# Substitutions in an antibody Fv against a bacterial DUF1801 domain-containing protein

Our target was a bacterial DUF1801 domain-containing protein: MTETRYGTFAELLADTNLEMRPVATALRELILDVHPEAVEVVRLGDRAATFGVGPKKMSEAHSYVLPYDNWVNLGFFWGANLDDPDSRLEGTGANMRHVKVRTLDEVADPTLRALIQEALAERQAAAGPTNGA

Here is the starting Fv, its heavy chain (HC) and light chain (LC) each numbered sequentially: VH: EVQLVQSGAEVKKPGSSVKVSCKASGYTFDDYSISWVRQAPGQGLEWMGEIGPGLGDTYYAQKFQGRVTITADESTSTAYMELSSLRSEDTAVYYCARGPQYVHSPLEYWGQGTLVTVSS VL: NFMLTQPHSVSESPGKTVTISCTRSSGSIRDDAVQWYQQRPGSAPTTVIYRDYRRASGVPDRFSGSIDSSSNSASLTISGLKTEDEADYYCQSSDSSIRVRVFGGGTKLTVL

This is the structural model for those sequences.
């Protein structure tokens, strides 16, 4: 029931706390500003939207937007590979990292754009050697 | 259909290790986490840890940190849980269970359980 | 981290209503979703409620979940009790900052 259900970002927002909807939307817009050609997959079963060089979650997505009740995670599946000079990344796993974003003002922090740019570059490099791109 | 099939029951001596397997079928193995949950006789459920097979990220309950190792083999769609330095208190049924990889949602599919008995 | 405390046992007559509580020891019950599992003897647990109040597929609507922020607890309510509801029930939540799951101690429901 909850596995692999896909949808739209509007449907994701409908299941999101009202206060977090602007934050989630702003993060999506920031990701798409950095990577206009991003393949967005809204995974309603996971309550998250993923953004990548292709539609695959683990191998192709560089970023995700995961709303909680009181913050939104801006996440990176391969976050341990990213240059993080401002120590913004959180996470205890081998690869995944995220930033908890609580307000619209925090979305405007240029360090978030920098992390998204690093994540895109990391995934482009990981995917590029196997493709004529 | 989603299935999780675990290895058979084991009898172990204190101080040894046990490795339980969990073979998954009926879904894309890399898209979901596998958790390990144990239940001692007459006791409640106790979450031990989980692995995300595609990324290999592991997360452990503090109680088991240092004694449990969870791994996965993507080519065989199999997760493993190894518990070392076994004590009699580790006698339990060990379950594997599938959940979403980066969202703490329900564990919706469970293996049949593996009884591990630790006795001298 | 936190613990989830459930009553050890509850009992009630067929046709009546029972509520099983799940109290979080530190942090807010609203920090992460609460799941409820049913377990019959000799079987693996099955999900009855997920994300606080949603029923899993095939679960009758007499099962419901709720959250009470003032007591920092979640509850499973079963109305119109049937003898087949006799089982152990576990709540479960998570510490999303370190990605661990926490089970409550379990509640044995007896239908008299």
């Amino acid at each position: 029931m909850t596995e692999t259900r896909y949808g739209t970002f509007a449907e994701l927002l409908a299941d999101t706390n009202l206060e977090m909807r602007p934050v989630a939307t702003a993060l999506r817009e920031l990701i798409l500003d950095v990577h206009p050609e991003a393949v967005e997959v809204v995974r309603l079963g996971d309550r998250a939207a993923t953004f990548g060089v292709g539609p695959k979650k683990m191998s192709e997505a560089h970023s995700y937007v995961l709303p909680y009740d009181n913050w939104v995670n801006l996440g990176f599946f391969w976050g341990a590979n990213l240059d993080d000079p401002d120590s913004r990344l959180e996470g205890t796993g081998a690869n995944m990292r995220h930033v908890k974003v609580r307000t619209l003002d925090e979305v405007a922090d240029p360090t978030l754009r920098a992390l998204i740019q690093e994540a895109l570059a990391e995934r482009q490099a990981a995917a590029g050697p196997t493709n004529g791109a | 259909e989603v299935q999780l099939v675990q290895s058979g029951a084991e009898v172990k001596k204190p101080g040894s290790s046990v490795k339980v397997s969990c073979k998954a079928s009926g879904y894309t193995f890399d898209d979901y986490s596998i958790s390990w949950v144990r239940q001692a006789p007459g006791q409640g459920l106790e979450w031990m840890g989980e692995i995300g097979p595609g990324l290999g990220d592991t997360y452990y309950a503090q109680k088991f940190q240092g004694r449990v190792t969870i791994t996965a083999d993507e080519s065989t769609s199999t997760a493993y849980m190894e518990l070392s330095s076994l004590r009699s208190e580790d006698t339990a049924v060990y379950y594997c269970a599938r959940g979403p990889q980066y969202v703490h949602s329900p564990l919706e599919y469970w293996g049949q359980g593996t009884l591990v008995t630790v006795s001298s | 981290n936190f613990m989830l405390t459930q009553p050890h046992s509850v009992s009630e007559s067929p046709g009546k209503t029972v509520t099983i509580s799940c109290t979080r020891s530190s942090g807010s019950i609203r920090d992460d979703a609460v799941q409820w599992y049913q377990q019959r003897p000799g079987s693996a647990p099955t999900t009855v409620i997920y994300r606080d109040y949603r029923r899993a597929s095939g679960v009758p609507d007499r099962f419901s979940g709720s959250i009470d922020s003032s007591s920092n607890s979640a509850s499973l309510t079963i109305s119109g009790l049937k003898t087949e509801d006799e089982a152990d029930y576990y709540c479960q939540s998570s510490d999303s900052s370190i990605r661990v799951r926490v089970f409550g101690g379990g509640t044995k429901l007896t239908v008299l």

Nothing here was measured; every structure and outcome is a prediction.

## 1. LC Arg54 to Glu

Let's begin in CDR-L2, where LC Arg54 formed a salt bridge with target Asp15. With Glu in its place, predicted affinity fell sharply relative to the parent, meaning the best design so far. The candidate had no reliable binding pose. Presumably, reversing the charge turned attraction into repulsion. Arg stayed.

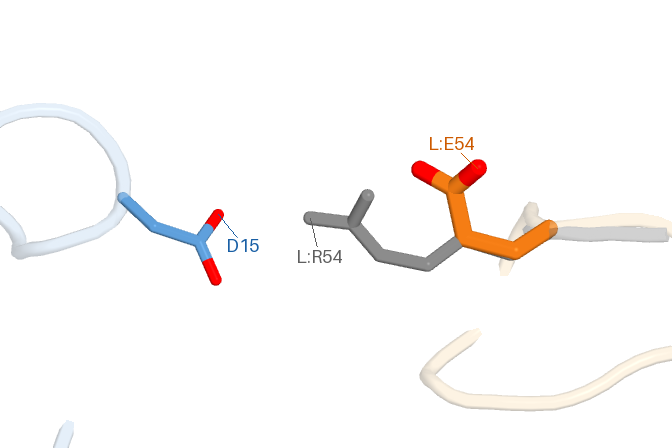
LC Arg54 to Glu, overlaid on the parent's pose near target Asp15, with the old side chain gray, the new one orange and the target blue. Each close-up shows one of several predicted models, with close polar atoms joined by dashes; a bond that most other predictions lack is treated as absent in the text.

## 2. HC Asp57 to Leu

Over in CDR-H2, HC Asp57 lay against target loop residues Gly93, Ala94 and Asn95, hydrogen bonding to the Asn95 side chain and the backbone of Asn95 and Met96. With Leu in place, the antibody was expected to bind far worse. No convincing complex emerged, probably because a hydrocarbon side chain cannot make those hydrogen bonds. The parent stood.

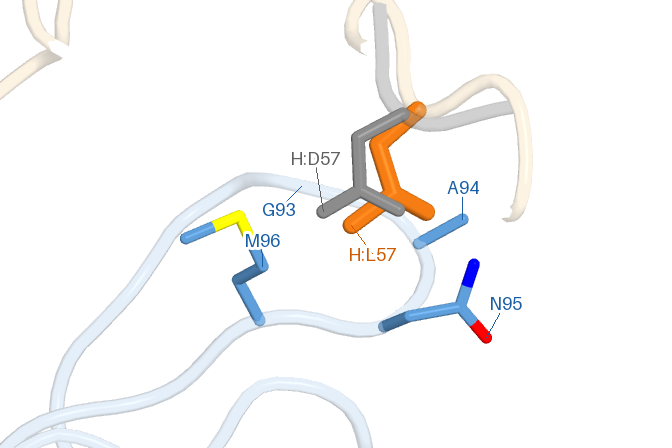
HC Asp57 to Leu, overlaid on the parent's pose beside target Gly93, Ala94, Asn95 and Met96.

## 3. HC Leu55 to Phe

Nearby, HC Leu55 nestled against a hydrophobic patch of target Met58, Phe77, Trp78 and Met96. Changing it to Phe seemed to diminish predicted affinity. The pose became uncertain, so we can only infer that the larger, rigid ring fitted the patch less well. Leu was kept.

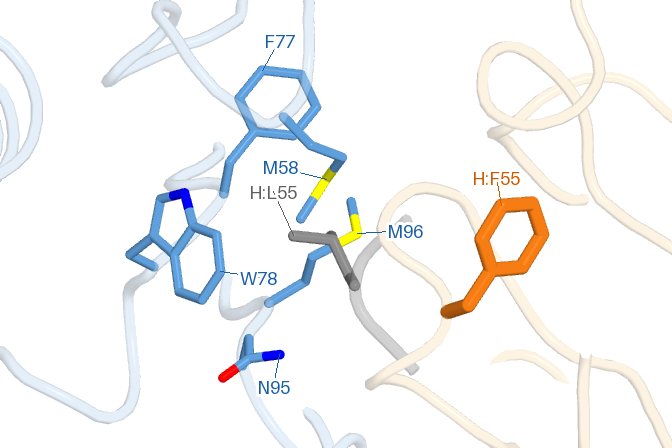
HC Leu55 to Phe, with target Met58, Phe77, Trp78, Asn95 and Met96.

## 4. LC Asp31 to Leu

LC Asp31, in CDR-L1, only grazed target Trp71. For Leu at this position, the computed binding verdict was strongly unfavorable. The candidate could not be placed with confidence, and Asp stayed. So faint a contact does not explain so large a loss, though the loop may have needed a polar or acidic residue here.

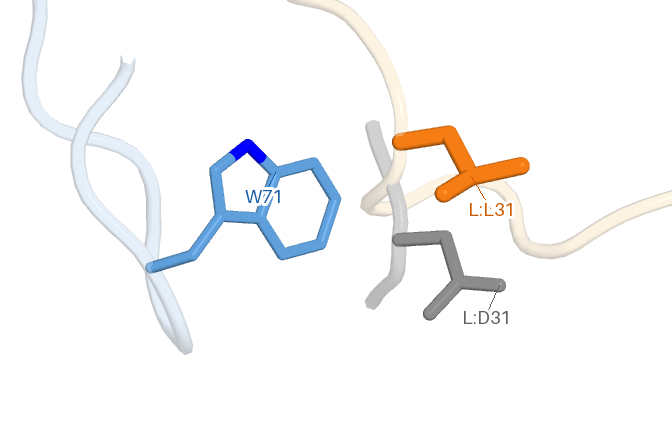
LC Asp31 to Leu, with target Trp71.

## 5. HC Asp57 to Phe

Now back to HC Asp57 and its hydrogen bonds with target Asn95 and Met96. In silico, substituting Phe lowered affinity greatly. Again there was no trustworthy pose, and the parent remained. Aliphatic and aromatic replacements had fared alike, suggesting that this stretch of target backbone called for a small hydrogen-bond acceptor.

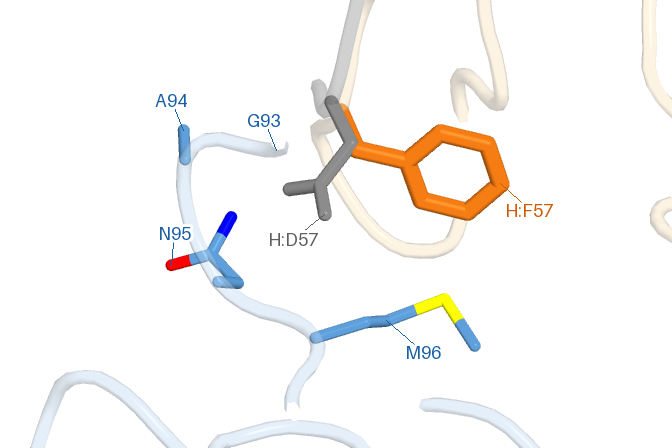
HC Asp57 to Phe, overlaid on the parent's pose beside target Gly93, Ala94, Asn95 and Met96.

## 6. LC Arg99 to Asn

In CDR-L3, LC Arg99 just brushed target Met96. For the Asn candidate, predicted affinity rose, and it became the parent.

Asn was equally marginal against Met96, but CDR-L2 contacts shifted. LC Arg51 traded its salt bridge with target Asp15 for a hydrogen bond to the target Asp46 backbone, while LC Arg54 settled against Asp15 and approached the like-charged target Arg47. These mixed changes offer no clear explanation for the gain.

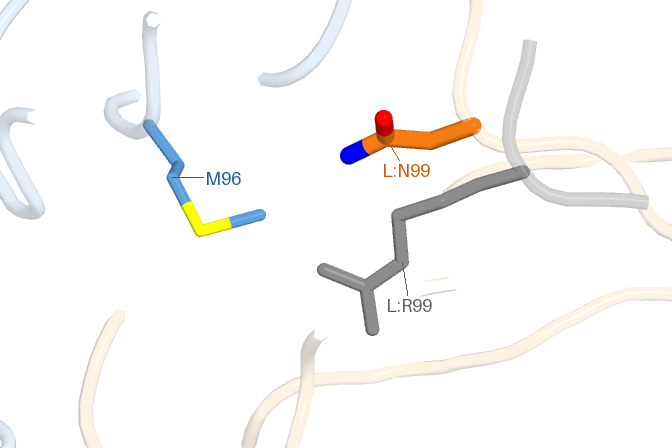
LC Arg99 to Asn, with target Met96.

## 7. HC Tyr102 to Arg

HC Tyr102, in CDR-H3, rested against target Asp46, Ala48, Tyr64, Leu66 and Phe77. With Arg there, the antibody was predicted to bind much worse. It had no dependable pose, and Tyr stayed. You might imagine Arg pairing with Asp46, but most of this surface was nonpolar or aromatic and probably suited a ring better than a buried charge.

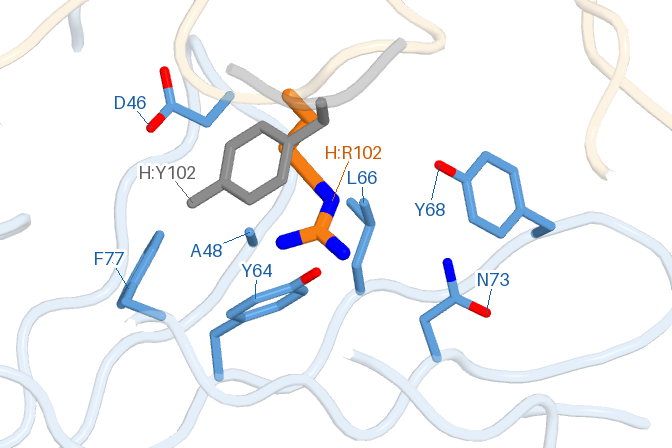
HC Tyr102 to Arg, overlaid on the parent's pose among target residues including Asp46, Ala48, Tyr64, Leu66 and Phe77.

## 8. HC Ser105 to Gly

Further along CDR-H3, HC Ser105 made glancing contact with target Asp46. Gly seemed to leave modelled affinity intact and was not carried forward. It scarcely reached target Tyr68, and the LC Arg51 hydrogen bond moved from the backbone of target Asp46 to that of Pro67. The serine side chain apparently contributed little.

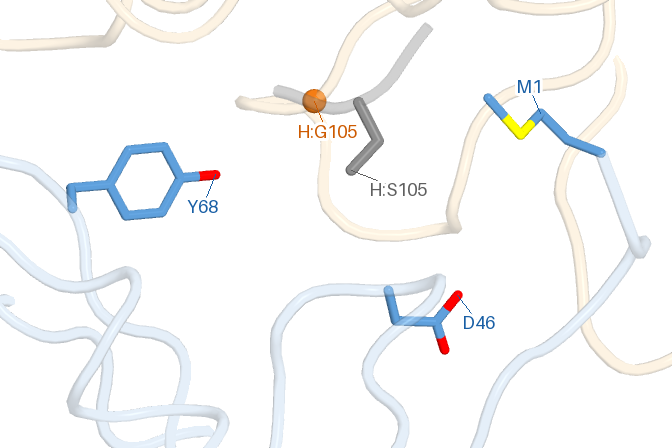
HC Ser105 to Gly, with target Met1, Asp46 and Tyr68.

## 9. LC Asp52 to Asn

In CDR-L2, LC Asp52 sat close to another negative charge, target Asp69. For Asn, the predicted binding verdict was neutral, so the parent stood.

The amide hydrogen bonded to Asp69, and LC Arg30 gained a hydrogen bond to target Asn70, but LC Arg51 lost its bond to the target Asp46 backbone. Perhaps these changes roughly cancelled.

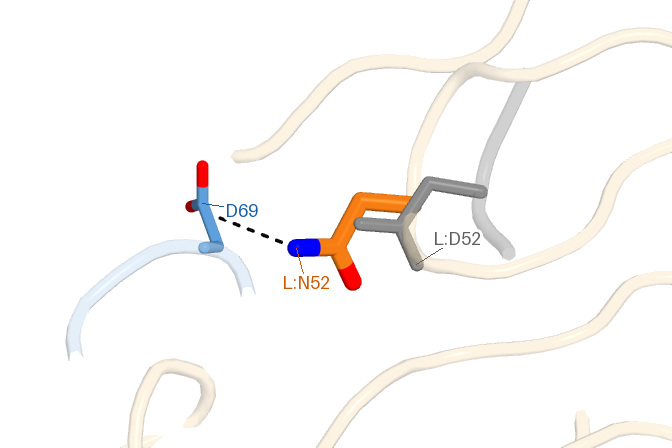
LC Asp52 to Asn, with target Asp69.

## 10. LC Ala33 to Val

LC Ala33, in CDR-L1, had no consistent contact with the target. In silico, Val raised affinity, and it joined LC Asn99 in the parent.

The larger side chain reached target Tyr68, plausibly filling space beside the ring. Hydrogen bonds also appeared between HC Tyr102 and target Asp46, and between the LC Asp31 backbone and target Lys100. Meanwhile, LC Arg51 switched to the target Pro67 backbone, and LC Arg54 lost its packing against target Asp15.

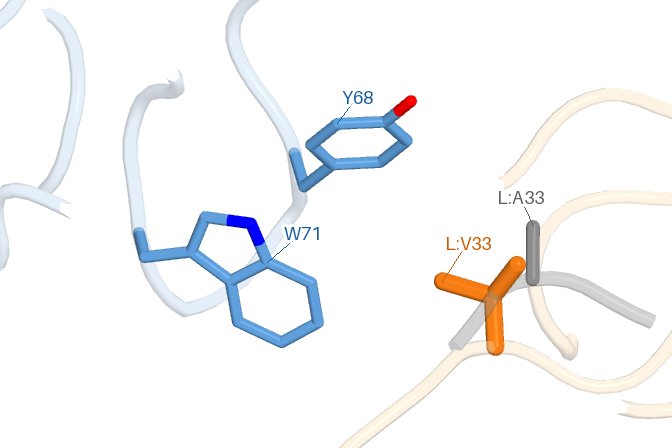
LC Ala33 to Val, with target Tyr68 and Trp71.

## 11. HC Gly52 to Ile

HC Gly52, in CDR-H2, made no lasting target contact. For the Ile candidate, computed affinity stayed about level, and Gly was retained.

Ile leaned on target Met96, while target Lys57 exchanged a hydrogen bond with the HC Pro100 backbone for one with HC Gln101. The cost of fitting a bulky residue into a glycine position may have offset the added packing.

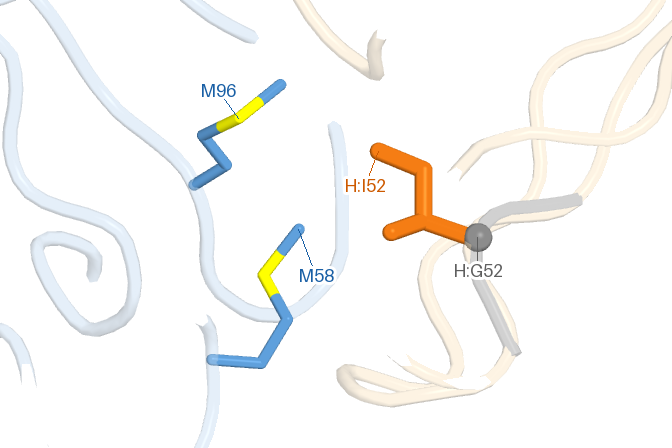
HC Gly52 to Ile, with target Met58 and Met96.

## 12. HC His104 to Asn

Back in CDR-H3, HC His104 lay against target Tyr68 and Trp71. With Asn in place, the antibody was expected to bind better, and this candidate became the parent.

Asn kept only the Tyr68 contact. Elsewhere, HC Asp31 gained a hydrogen bond to the target Met58 backbone, and HC Pro100 met target Asp46. HC Tyr102 picked up target Met96 while losing its hydrogen bond to Asp46 and its contact with target Lys57. The smaller residue may have let the surrounding loops seat more comfortably.

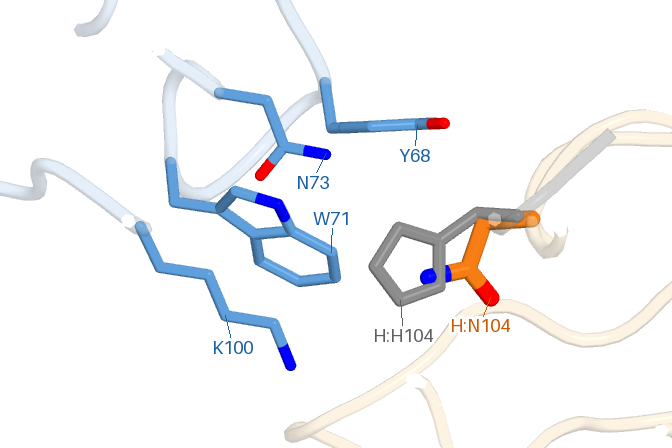
HC His104 to Asn, with target Tyr68, Trp71, Asn73 and Lys100.

## 13. HC Gly26 to Tyr

In CDR-H1, HC Gly26 had no regular partner on the target. Tyr appeared to leave predicted affinity essentially unchanged and was not kept. It only skimmed target Glu3, and the newly gained HC Asp31 and HC Pro100 contacts disappeared. The position was probably too peripheral for a ring to help.

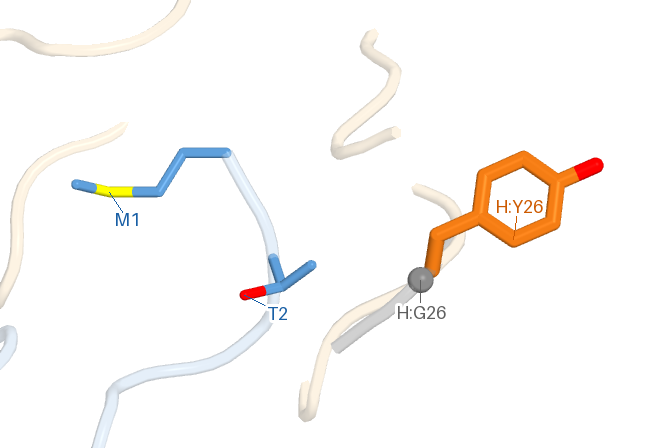
HC Gly26 to Tyr, with target Met1 and Thr2.

## 14. LC Ser97 to Asp

LC Ser97, in CDR-L3, shared a backbone-to-backbone hydrogen bond with target Gly91. For Asp, the computed verdict on binding was heavily unfavorable, so Ser stayed.

That bond vanished, and the new carboxylate sat near target Glu90, making repulsion the likely cause. The effect seemed to spread: HC Asp31 and HC Tyr32 lost hydrogen bonds to target Met58 and Thr4, respectively, and HC Leu55 lost contact with target Phe77.

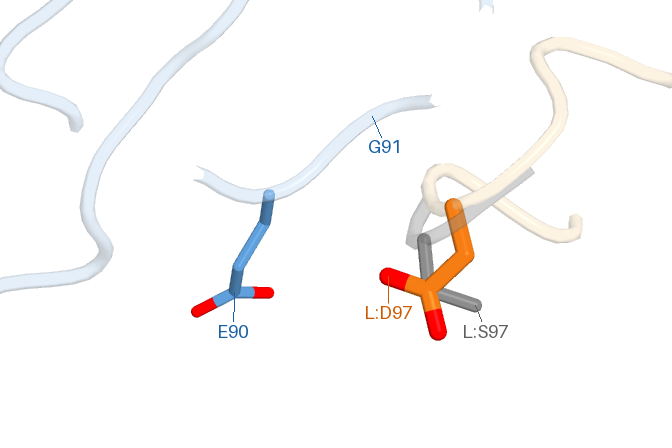
LC Ser97 to Asp, with target Glu90 and Gly91.

## What the predictions favored

The best design combined LC Arg99 to Asn, LC Ala33 to Val and HC His104 to Asn. It had a confidently modelled interface and was predicted to bind far better than the start.

Here is its sequence: VH: EVQLVQSGAEVKKPGSSVKVSCKASGYTFDDYSISWVRQAPGQGLEWMGEIGPGLGDTYYAQKFQGRVTITADESTSTAYMELSSLRSEDTAVYYCARGPQYVNSPLEYWGQGTLVTVSS VL: NFMLTQPHSVSESPGKTVTISCTRSSGSIRDDVVQWYQQRPGSAPTTVIYRDYRRASGVPDRFSGSIDSSSNSASLTISGLKTEDEADYYCQSSDSSINVRVFGGGTKLTVL

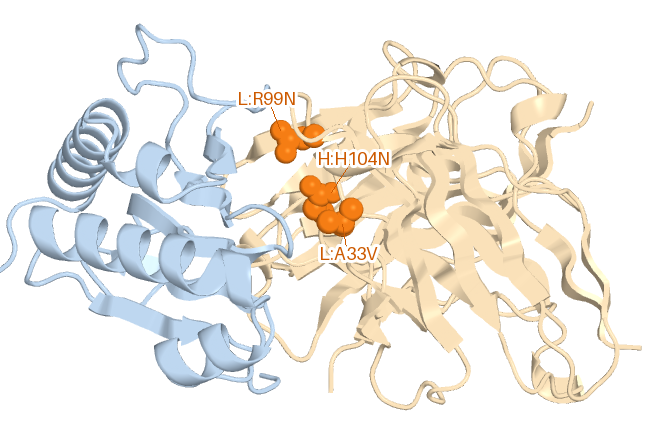
The whole final complex, with the target pale blue, the antibody pale orange and the side chains that differ from the start as orange spheres.

So what did this target want? On the heavy chain, the predictions favored an aliphatic Leu at HC 55 and an aromatic Tyr at HC 102, covering the hydrophobic surface around target Phe77 and Met96. Beside them, they favored a small hydrogen-bond acceptor, HC Asp57, against the target backbone from Ala94 to Met96.

On the light chain, they favored complementary charges. In the final model, LC Arg54 paired with target Asp15 and Asp69, LC Asp31 with target Arg102, and LC Asp32 with target Lys100. Modestly sized side chains, LC Val33 and HC Asn104, suited target Tyr68, and neutral Asn was preferred to Arg at LC 99.

The predictions argued against acids facing target Asp15 or Glu90, hydrophobic replacements for HC Asp57 or LC Asp31, Phe at HC 55 and Arg at HC 102. An added contact alone, as at HC 52 or LC 52, was not enough to improve predicted binding.